# Editing a nanobody against a fish C-type lectin domain

The surface this nanobody (VHH) covers has two parts: a helical face, and a neighbouring patch where the two ends of the target chain come together. The target is a C-type lectin domain-containing protein from Percomorphaceae, possibly just one domain of it. All structures here come from modelling, and effects on binding are predicted from those models, not measured.

Target sequence: FRYFGTFRTWARAERDCLSLGAQLASVHSFLEHHQIQNLISESGGGNQETWIGASDAEENSIWFWSDGTIFQFTSWCGGQPNNAGGKQSCVVMNHSVNACWNDEQCTASRPYVCVKKR

Starting nanobody: QVQLQESGGGLVQAGGSLRLSCAASGNTSNINVTGWYRQAPGKERELVASITSGGNTYYADSVKGRFTISRDNAKNTVYLQMNSLKPEDTAVYYCAALLSYRDPYDSYFGEYEEYWGQGTQVTVSS

The two are predicted to dock like this:
Amino acid sequence: FRYFGTFRTWARAERDCLSLGAQLASVHSFLEHHQIQNLISESGGGNQETWIGASDAEENSIWFWSDGTIFQFTSWCGGQPNNAGGKQSCVVMNHSVNACWNDEQCTASRPYVCVKKR
Amino acid sequence: QVQLQESGGGLVQAGGSLRLSCAASGNTSNINVTGWYRQAPGKERELVASITSGGNTYYADSVKGRFTISRDNAKNTVYLQMNSLKPEDTAVYYCAALLSYRDPYDSYFGEYEEYWGQGTQVTVSS
């Protein structure tokens, strides 16, 4: 995993990860979730919501990881995903509530985490 | 390329204590997070506690105040101290570690893998 403090829309963040041979982070276990939370904090991003690689833009409530791995593990904040305003199809890791997940407009600008898996 | 060996499980009376050990061998300097999971019969495996290489800890709500995770870097061993044990703590406890490997062709990103031990039984009798 690698944290980038540059603010990007979700799609541009994925493109930046791809340019490095990586993708937006997929999360498949609590240990991975804990490592990403720790990485964000150590990188000085502890006050920012951060993009991870989940999206339901193709069909609402049908979540996919951008790297094509199976979407099973979740760490949603209470009451999430709520699709507030009907346009929230991408996922941020929240900085203030156990790094739990919230849905967000994919056009919002956030820092992001890339992953390169074997 | 890490092997995890759990020990310290067994039978204990309610209110008693056990300390589980997870000894790591191999490329132990690459461990980013170590955690303890448990699985009771007929239930899904759940995270109990985890500790990062920097010493940050997490505890499931069901064990907060009773269990303590710690690490001895000299021994490459992670401990789970379990106090005030209850019958509902009965489960197989698994150690797991998330490792990061340096890719010789990509110094900017490492690769990572999650390794598991074989499990140790903890039984708490009333």

Residues are numbered sequentially along each chain, without an antibody numbering scheme. Every edit is to the binder, and each mutant is built on and compared with the incumbent, the best design so far.

## Across the three CDR loops

What happens when Asn32Tyr in CDR1 is paired with Tyr101Trp in CDR3?

Prediction: The pair is expected to reduce affinity sharply. In the incumbent, Asn32 rests against target Gln35, while Tyr101 has no consistent partner. The mutant cannot be placed on the target with confidence. Both edits add bulk, so crowding is plausible, but neither can be singled out.

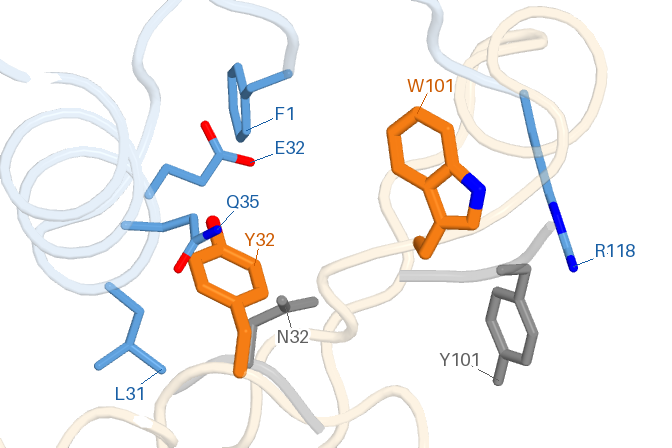
Asn32Tyr and Tyr101Trp overlaid on the earlier design's pose, with old side chains gray, new ones orange, and target residues, including Gln35 and Arg118, blue. These views use one predicted model apiece and draw its polar contacts as dashes; the text counts only contacts that most of the models share.

How does Tyr58Pro fare in CDR2?

Prediction: It is predicted to be damaging. Tyr58 lies against target Phe30, an aromatic pairing, and with proline the binding geometry becomes uncertain. Proline removes the aromatic surface and constrains the backbone, and either could matter.

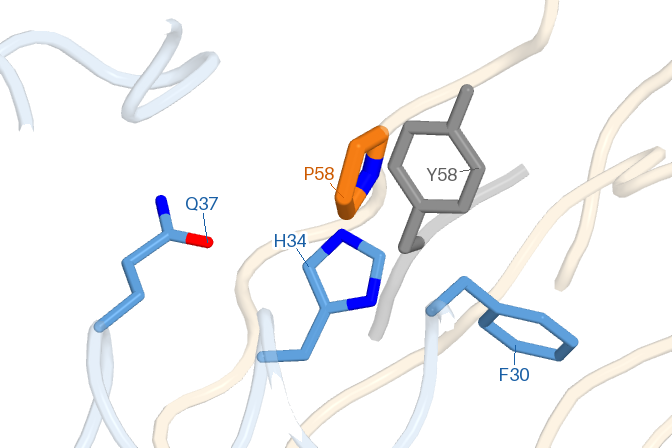
Tyr58Pro with target Phe30, His34 and Gln37.

What does Phe109Arg do in CDR3?

Prediction: This edit is expected to reduce affinity. Phe109 nestles among target Arg2, Phe4, Leu20, Ala22, Cys114 and Lys116, whereas the mutant has no reliable placement. Arginine probably suits this spot poorly, bringing a positive charge into a greasy patch already flanked by positive residues.

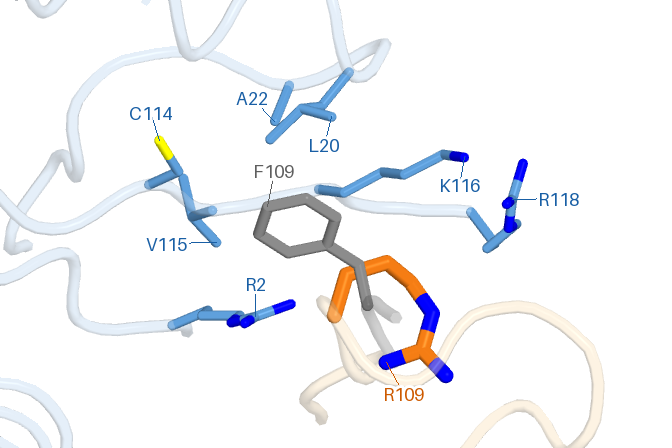
Phe109Arg with target residues including Arg2, Leu20, Ala22, Cys114 and Lys116.

And Asn56Gly in CDR2 together with Leu98Val in CDR3?

Prediction: The combination is predicted to be damaging. Asn56 only grazes target His34 and Asn38, but Leu98 sits against target Leu31, Glu32 and Gln35. No dependable complex emerges. Valine may be too short to reach the helix, though the added flexibility of glycine could also contribute.

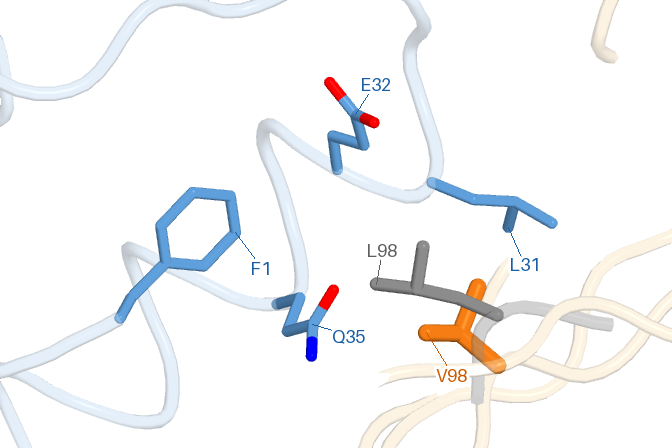
Leu98Val with target Phe1, Leu31, Glu32 and Gln35.

## The target's tail and helical face

What comes of Glu111Trp in CDR3?

Prediction: Tryptophan is predicted to be tolerated, with essentially no change, and the incumbent stays. Glu111 leans on target Arg118, and Trp111 does the same. Since such different side chains fare alike, the glutamate's charge seems to contribute little here.

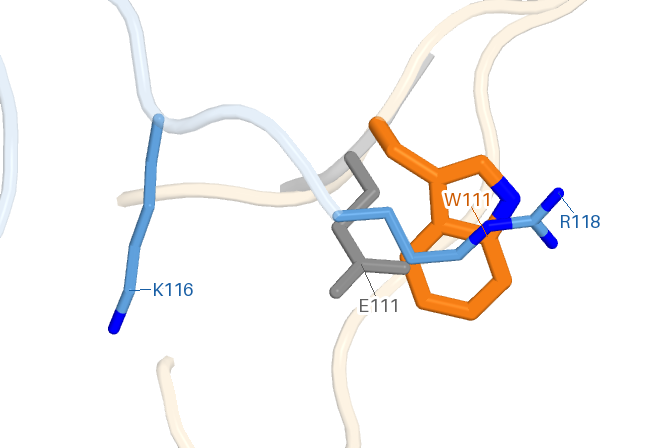
Glu111Trp with target Lys116 and Arg118.

What is the effect of Thr52Ser in CDR2?

Prediction: Serine is expected to reduce affinity. Thr52 fits against target His34 and Asn38, and the mutant's position on the target is unresolved. Serine keeps the hydroxyl but lacks the methyl group, which suggests that threonine's branched shape matters.

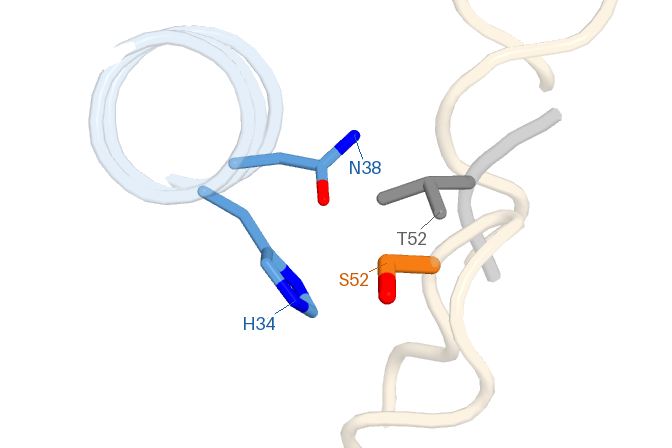
Thr52Ser with target His34 and Asn38.

Where does Gly35Phe in CDR1 leave the design?

Prediction: It is predicted to be severely damaging. Gly35 makes only glancing contact with target Leu31, and phenylalanine yields no trustworthy model of the complex. Light contact need not mean spare room: the absence of a side chain may be what lets the helix approach.

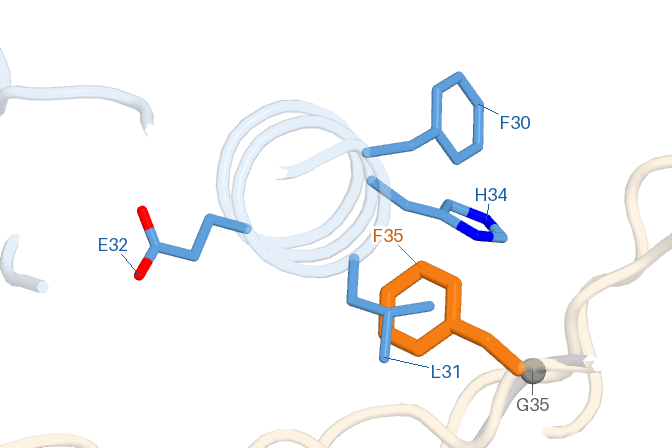
Gly35Phe overlaid on the earlier design's pose, with target Phe30, Leu31, Glu32 and His34.

What about Gly110Tyr in CDR3?

Prediction: This edit is expected to enhance affinity, and the mutant becomes the incumbent. Gly110 just brushes target Lys116, whereas Tyr110 lies against both Lys116 and Arg118. An aromatic ring suits the long carbon stems and positive tips of these residues. That probably outweighs the contact that binder Phe109 loses with target Leu20.

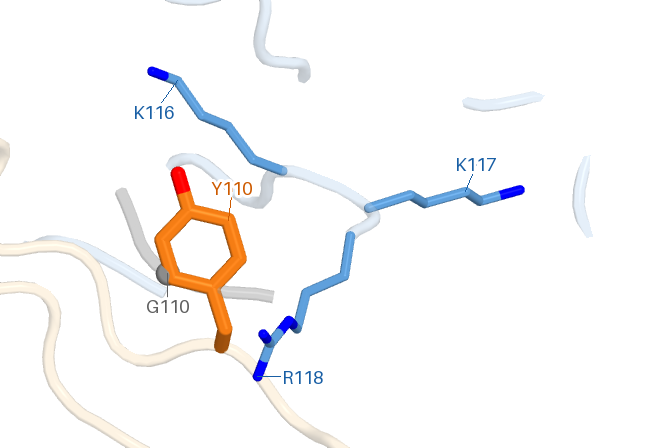
Gly110Tyr with target Lys116, Lys117 and Arg118.

How do Ser50Leu in CDR2 and Asp106Pro in CDR3 fare together?

Prediction: A large drop in affinity is expected. Ser50 hydrogen-bonds to target His34, while Asp106 forms a salt bridge with target Lys116 and a backbone hydrogen bond to target Arg2. The mutant finds no convincing docked position. Leucine lacks the hydroxyl, and proline lacks both the charge and a backbone NH, so either edit could be responsible.

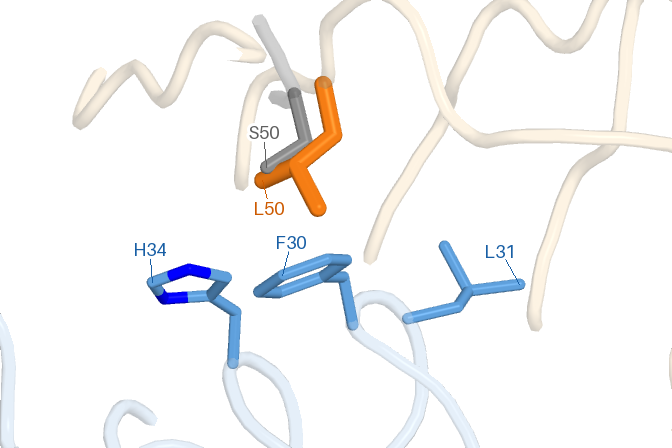
Ser50Leu with target Phe30, Leu31 and His34.

What does Thr52Ile do in CDR2?

Prediction: Isoleucine is predicted to be damaging. It keeps threonine's contact with target Asn38 but loses the one with His34. Binder Val33 also parts from His34, although binder Tyr58 now touches it and binder Asn32 gains a hydrogen bond to target Gln35. With serine also unfavorable, the site seems to prefer threonine's combination of modest size, branching and polarity.

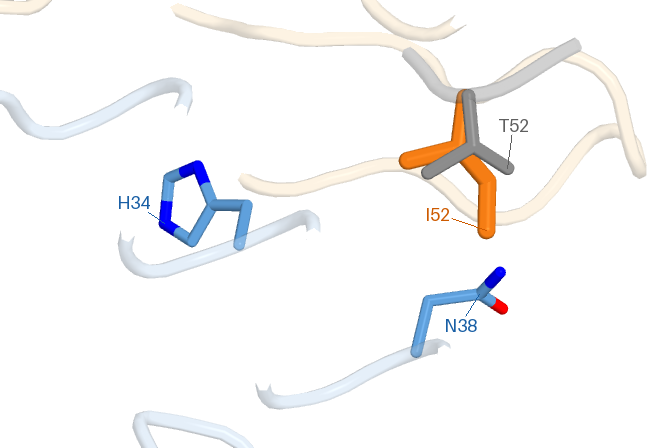
Thr52Ile with target His34 and Asn38.

What follows from Val33Trp in CDR1 plus Asp106Gln in CDR3?

Prediction: Together they are expected to reduce affinity greatly. Val33 is tucked against target Leu31, His34 and Gln35, and Asp106 holds target Lys116 and Arg2. How the mutant would sit is unclear. Tryptophan may overfill the space against the helix, and neutral glutamine cannot keep the salt bridge, but their effects cannot be separated.

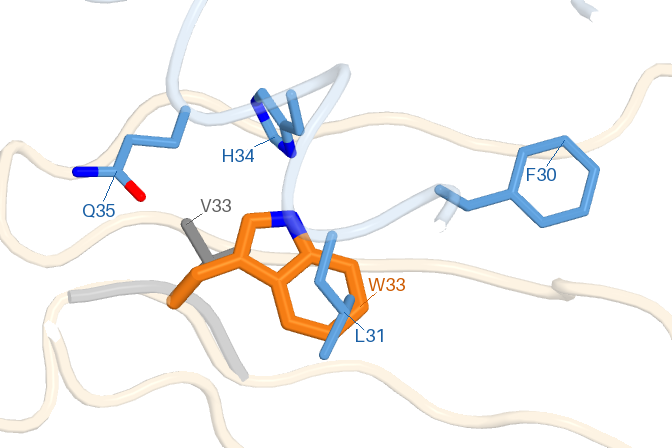
Val33Trp overlaid on the earlier design's pose, with target Phe30, Leu31, His34 and Gln35.

How does Ala97Leu play out at the base of CDR3?

Prediction: The edit is predicted to be highly damaging. Ala97 scarcely meets target Leu31, and leucine leaves the complex without a credible arrangement. As with binder Gly35, a larger side chain may obstruct the helix or disturb the nanobody's own packing.

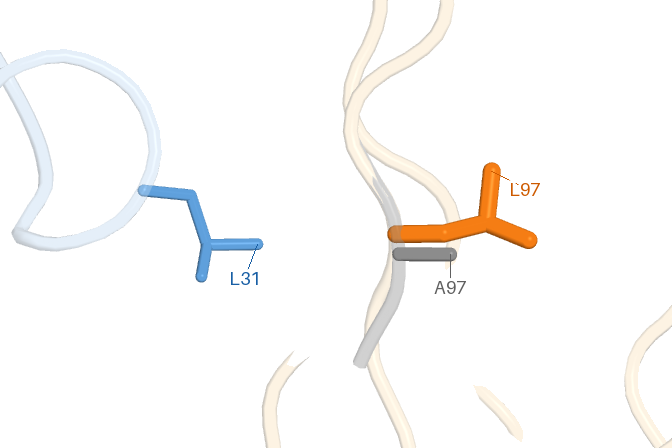
Ala97Leu with target Leu31.

## Around the target's N-terminus and His34

What happens with Ser107Gly and Tyr108Phe, side by side in CDR3?

Prediction: The pair is predicted to be advantageous, and both edits enter the incumbent. Ser107 rests on target Arg2, while Gly107 only skims Phe1 and Arg2. Tyr108 by now sits among target Phe1, Arg2, Ala22, Cys114 and Lys116, and Phe108 keeps these partners and adds Val115. Losing the hydroxyl may suit this greasy pocket, and glycine may help the loop settle, so the credit stays with the pair.

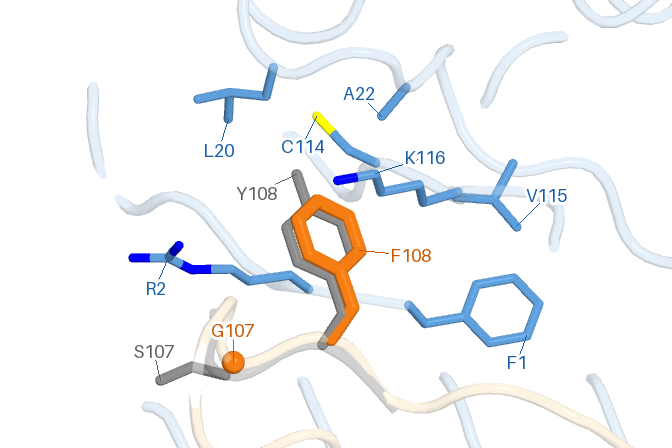
Ser107Gly and Tyr108Phe with target residues including Phe1, Arg2, Ala22, Cys114, Val115 and Lys116.

What if Thr52Gln in CDR2 accompanies Phe108Tyr in CDR3?

Prediction: This mutant is expected to reduce affinity by a wide margin. It replaces the threonine against target His34 and Asn38 and returns a hydroxyl to the pocket around target Ala22 and Val115, and no firm binding mode appears. Earlier incumbents carried Tyr108, and other replacements for Thr52 fare poorly, so glutamine is the likelier cause, though it is not tested alone.

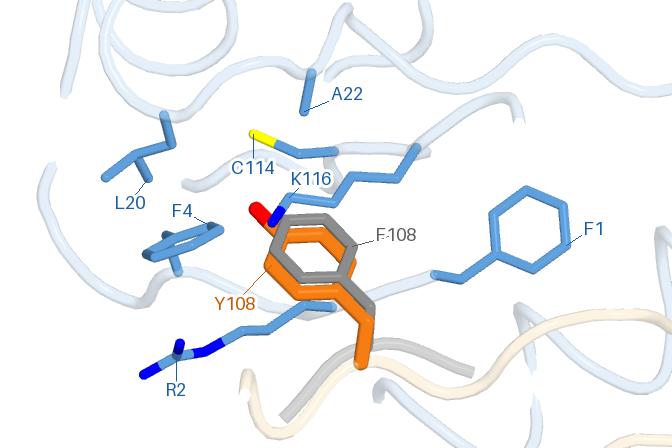
Phe108Tyr with target residues including Phe1, Arg2, Ala22, Cys114 and Lys116.

What does Glu111Asn do in CDR3?

Prediction: Asparagine is expected to enhance affinity and is carried forward. Glu111 now lies against target Phe1 and Glu32, away from its earlier partner Arg118, putting two negative charges close together. Asn111 keeps the Phe1 contact and hydrogen-bonds to target Glu32 and Gln35, probably turning repulsion into attraction. Elsewhere, binder Tyr58 gains contact with target His34, and binder Lys64 hydrogen-bonds to target Asn98.

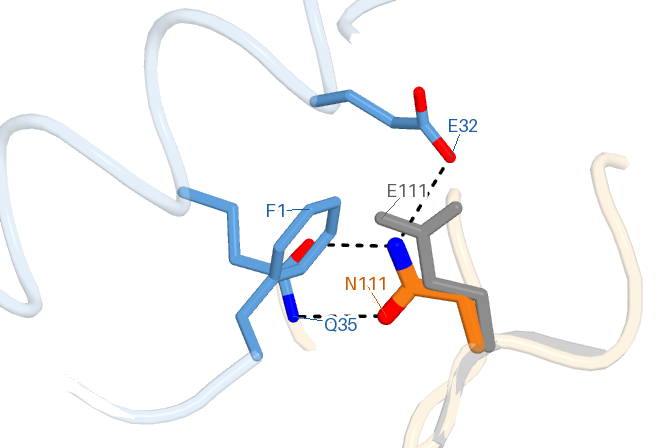
Glu111Asn with target Phe1, Glu32 and Gln35.

How does Ile51Lys fare in CDR2?

Prediction: No real change in affinity is expected, and the incumbent keeps isoleucine. Both side chains have only marginal contact with target His34. The hydrogen bond from binder Lys64 to target Asn98 disappears, which suggests that it contributes little.

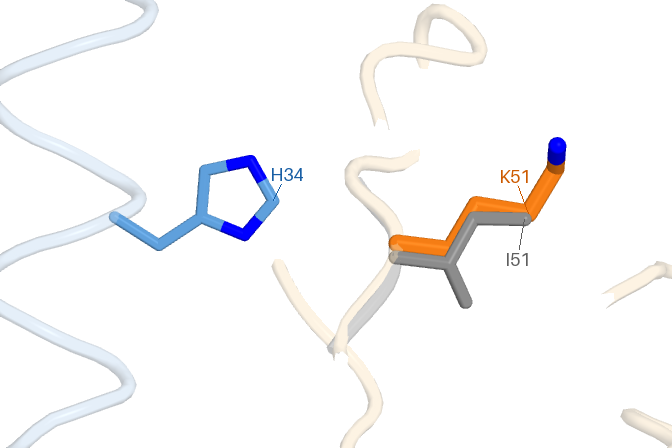
Ile51Lys with target His34.

And Ile51Lys combined with Phe109Tyr in CDR3?

Prediction: The pair is predicted to be tolerated, with no clear gain, and is not adopted. Lys51 again stays at the fringe of target His34, and the bond from binder Lys64 is again lost. Phe109 has left its original patch to lie against target Leu39, making a backbone-to-backbone hydrogen bond with target Phe1. Tyr109 keeps both, so the hydroxyl appears to make little difference.

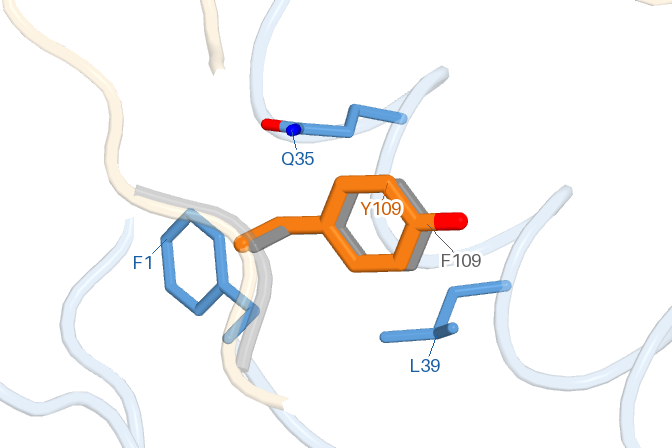
Phe109Tyr with target Phe1, Gln35 and Leu39.

## The whole interface

The best design carries Ser107Gly, Tyr108Phe, Gly110Tyr and Glu111Asn, all in CDR3. It is predicted to bind far better than the starting nanobody, and its interface is modelled with confidence.

Final nanobody: QVQLQESGGGLVQAGGSLRLSCAASGNTSNINVTGWYRQAPGKERELVASITSGGNTYYADSVKGRFTISRDNAKNTVYLQMNSLKPEDTAVYYCAALLSYRDPYDGFFYNYEEYWGQGTQVTVSS

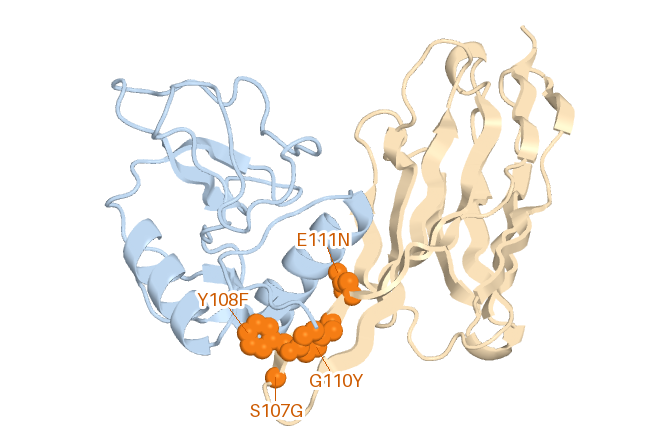
The final complex, with the target pale blue, the binder pale orange and the side chains that differ from the start as orange spheres.

On the target's helical face, the predictions favor a close fit. Binder Val33 and Leu98 cover target Leu31 and Gln35, while binder Ser50, Thr52 and Tyr58 gather around target His34. The single edits support threonine at binder position 52, tyrosine at 58 and very small residues at 35 and 97. The case for keeping Val33, Ser50 and Leu98 rests on their contacts and on paired edits.

Near the target's chain ends, the predictions favor aromatic rings: binder Phe108, alongside Gly107, in the pocket by target Ala22 and Val115; phenylalanine or tyrosine at binder 109 against target Leu39; and binder Tyr110 against target Lys116 and Arg118. Binder Asp103 and Asp106 form salt bridges with Arg118 in the final model, and a neutral hydrogen-bonding residue such as asparagine suits binder position 111.

The predictions argue against extra bulk beside target Leu31, proline at binder 58, arginine at binder 109 in its original greasy patch, and a negative charge next to target Glu32. Because CDR3 changes partners as edits accumulate, each of its positions is best judged against the target residues it currently faces.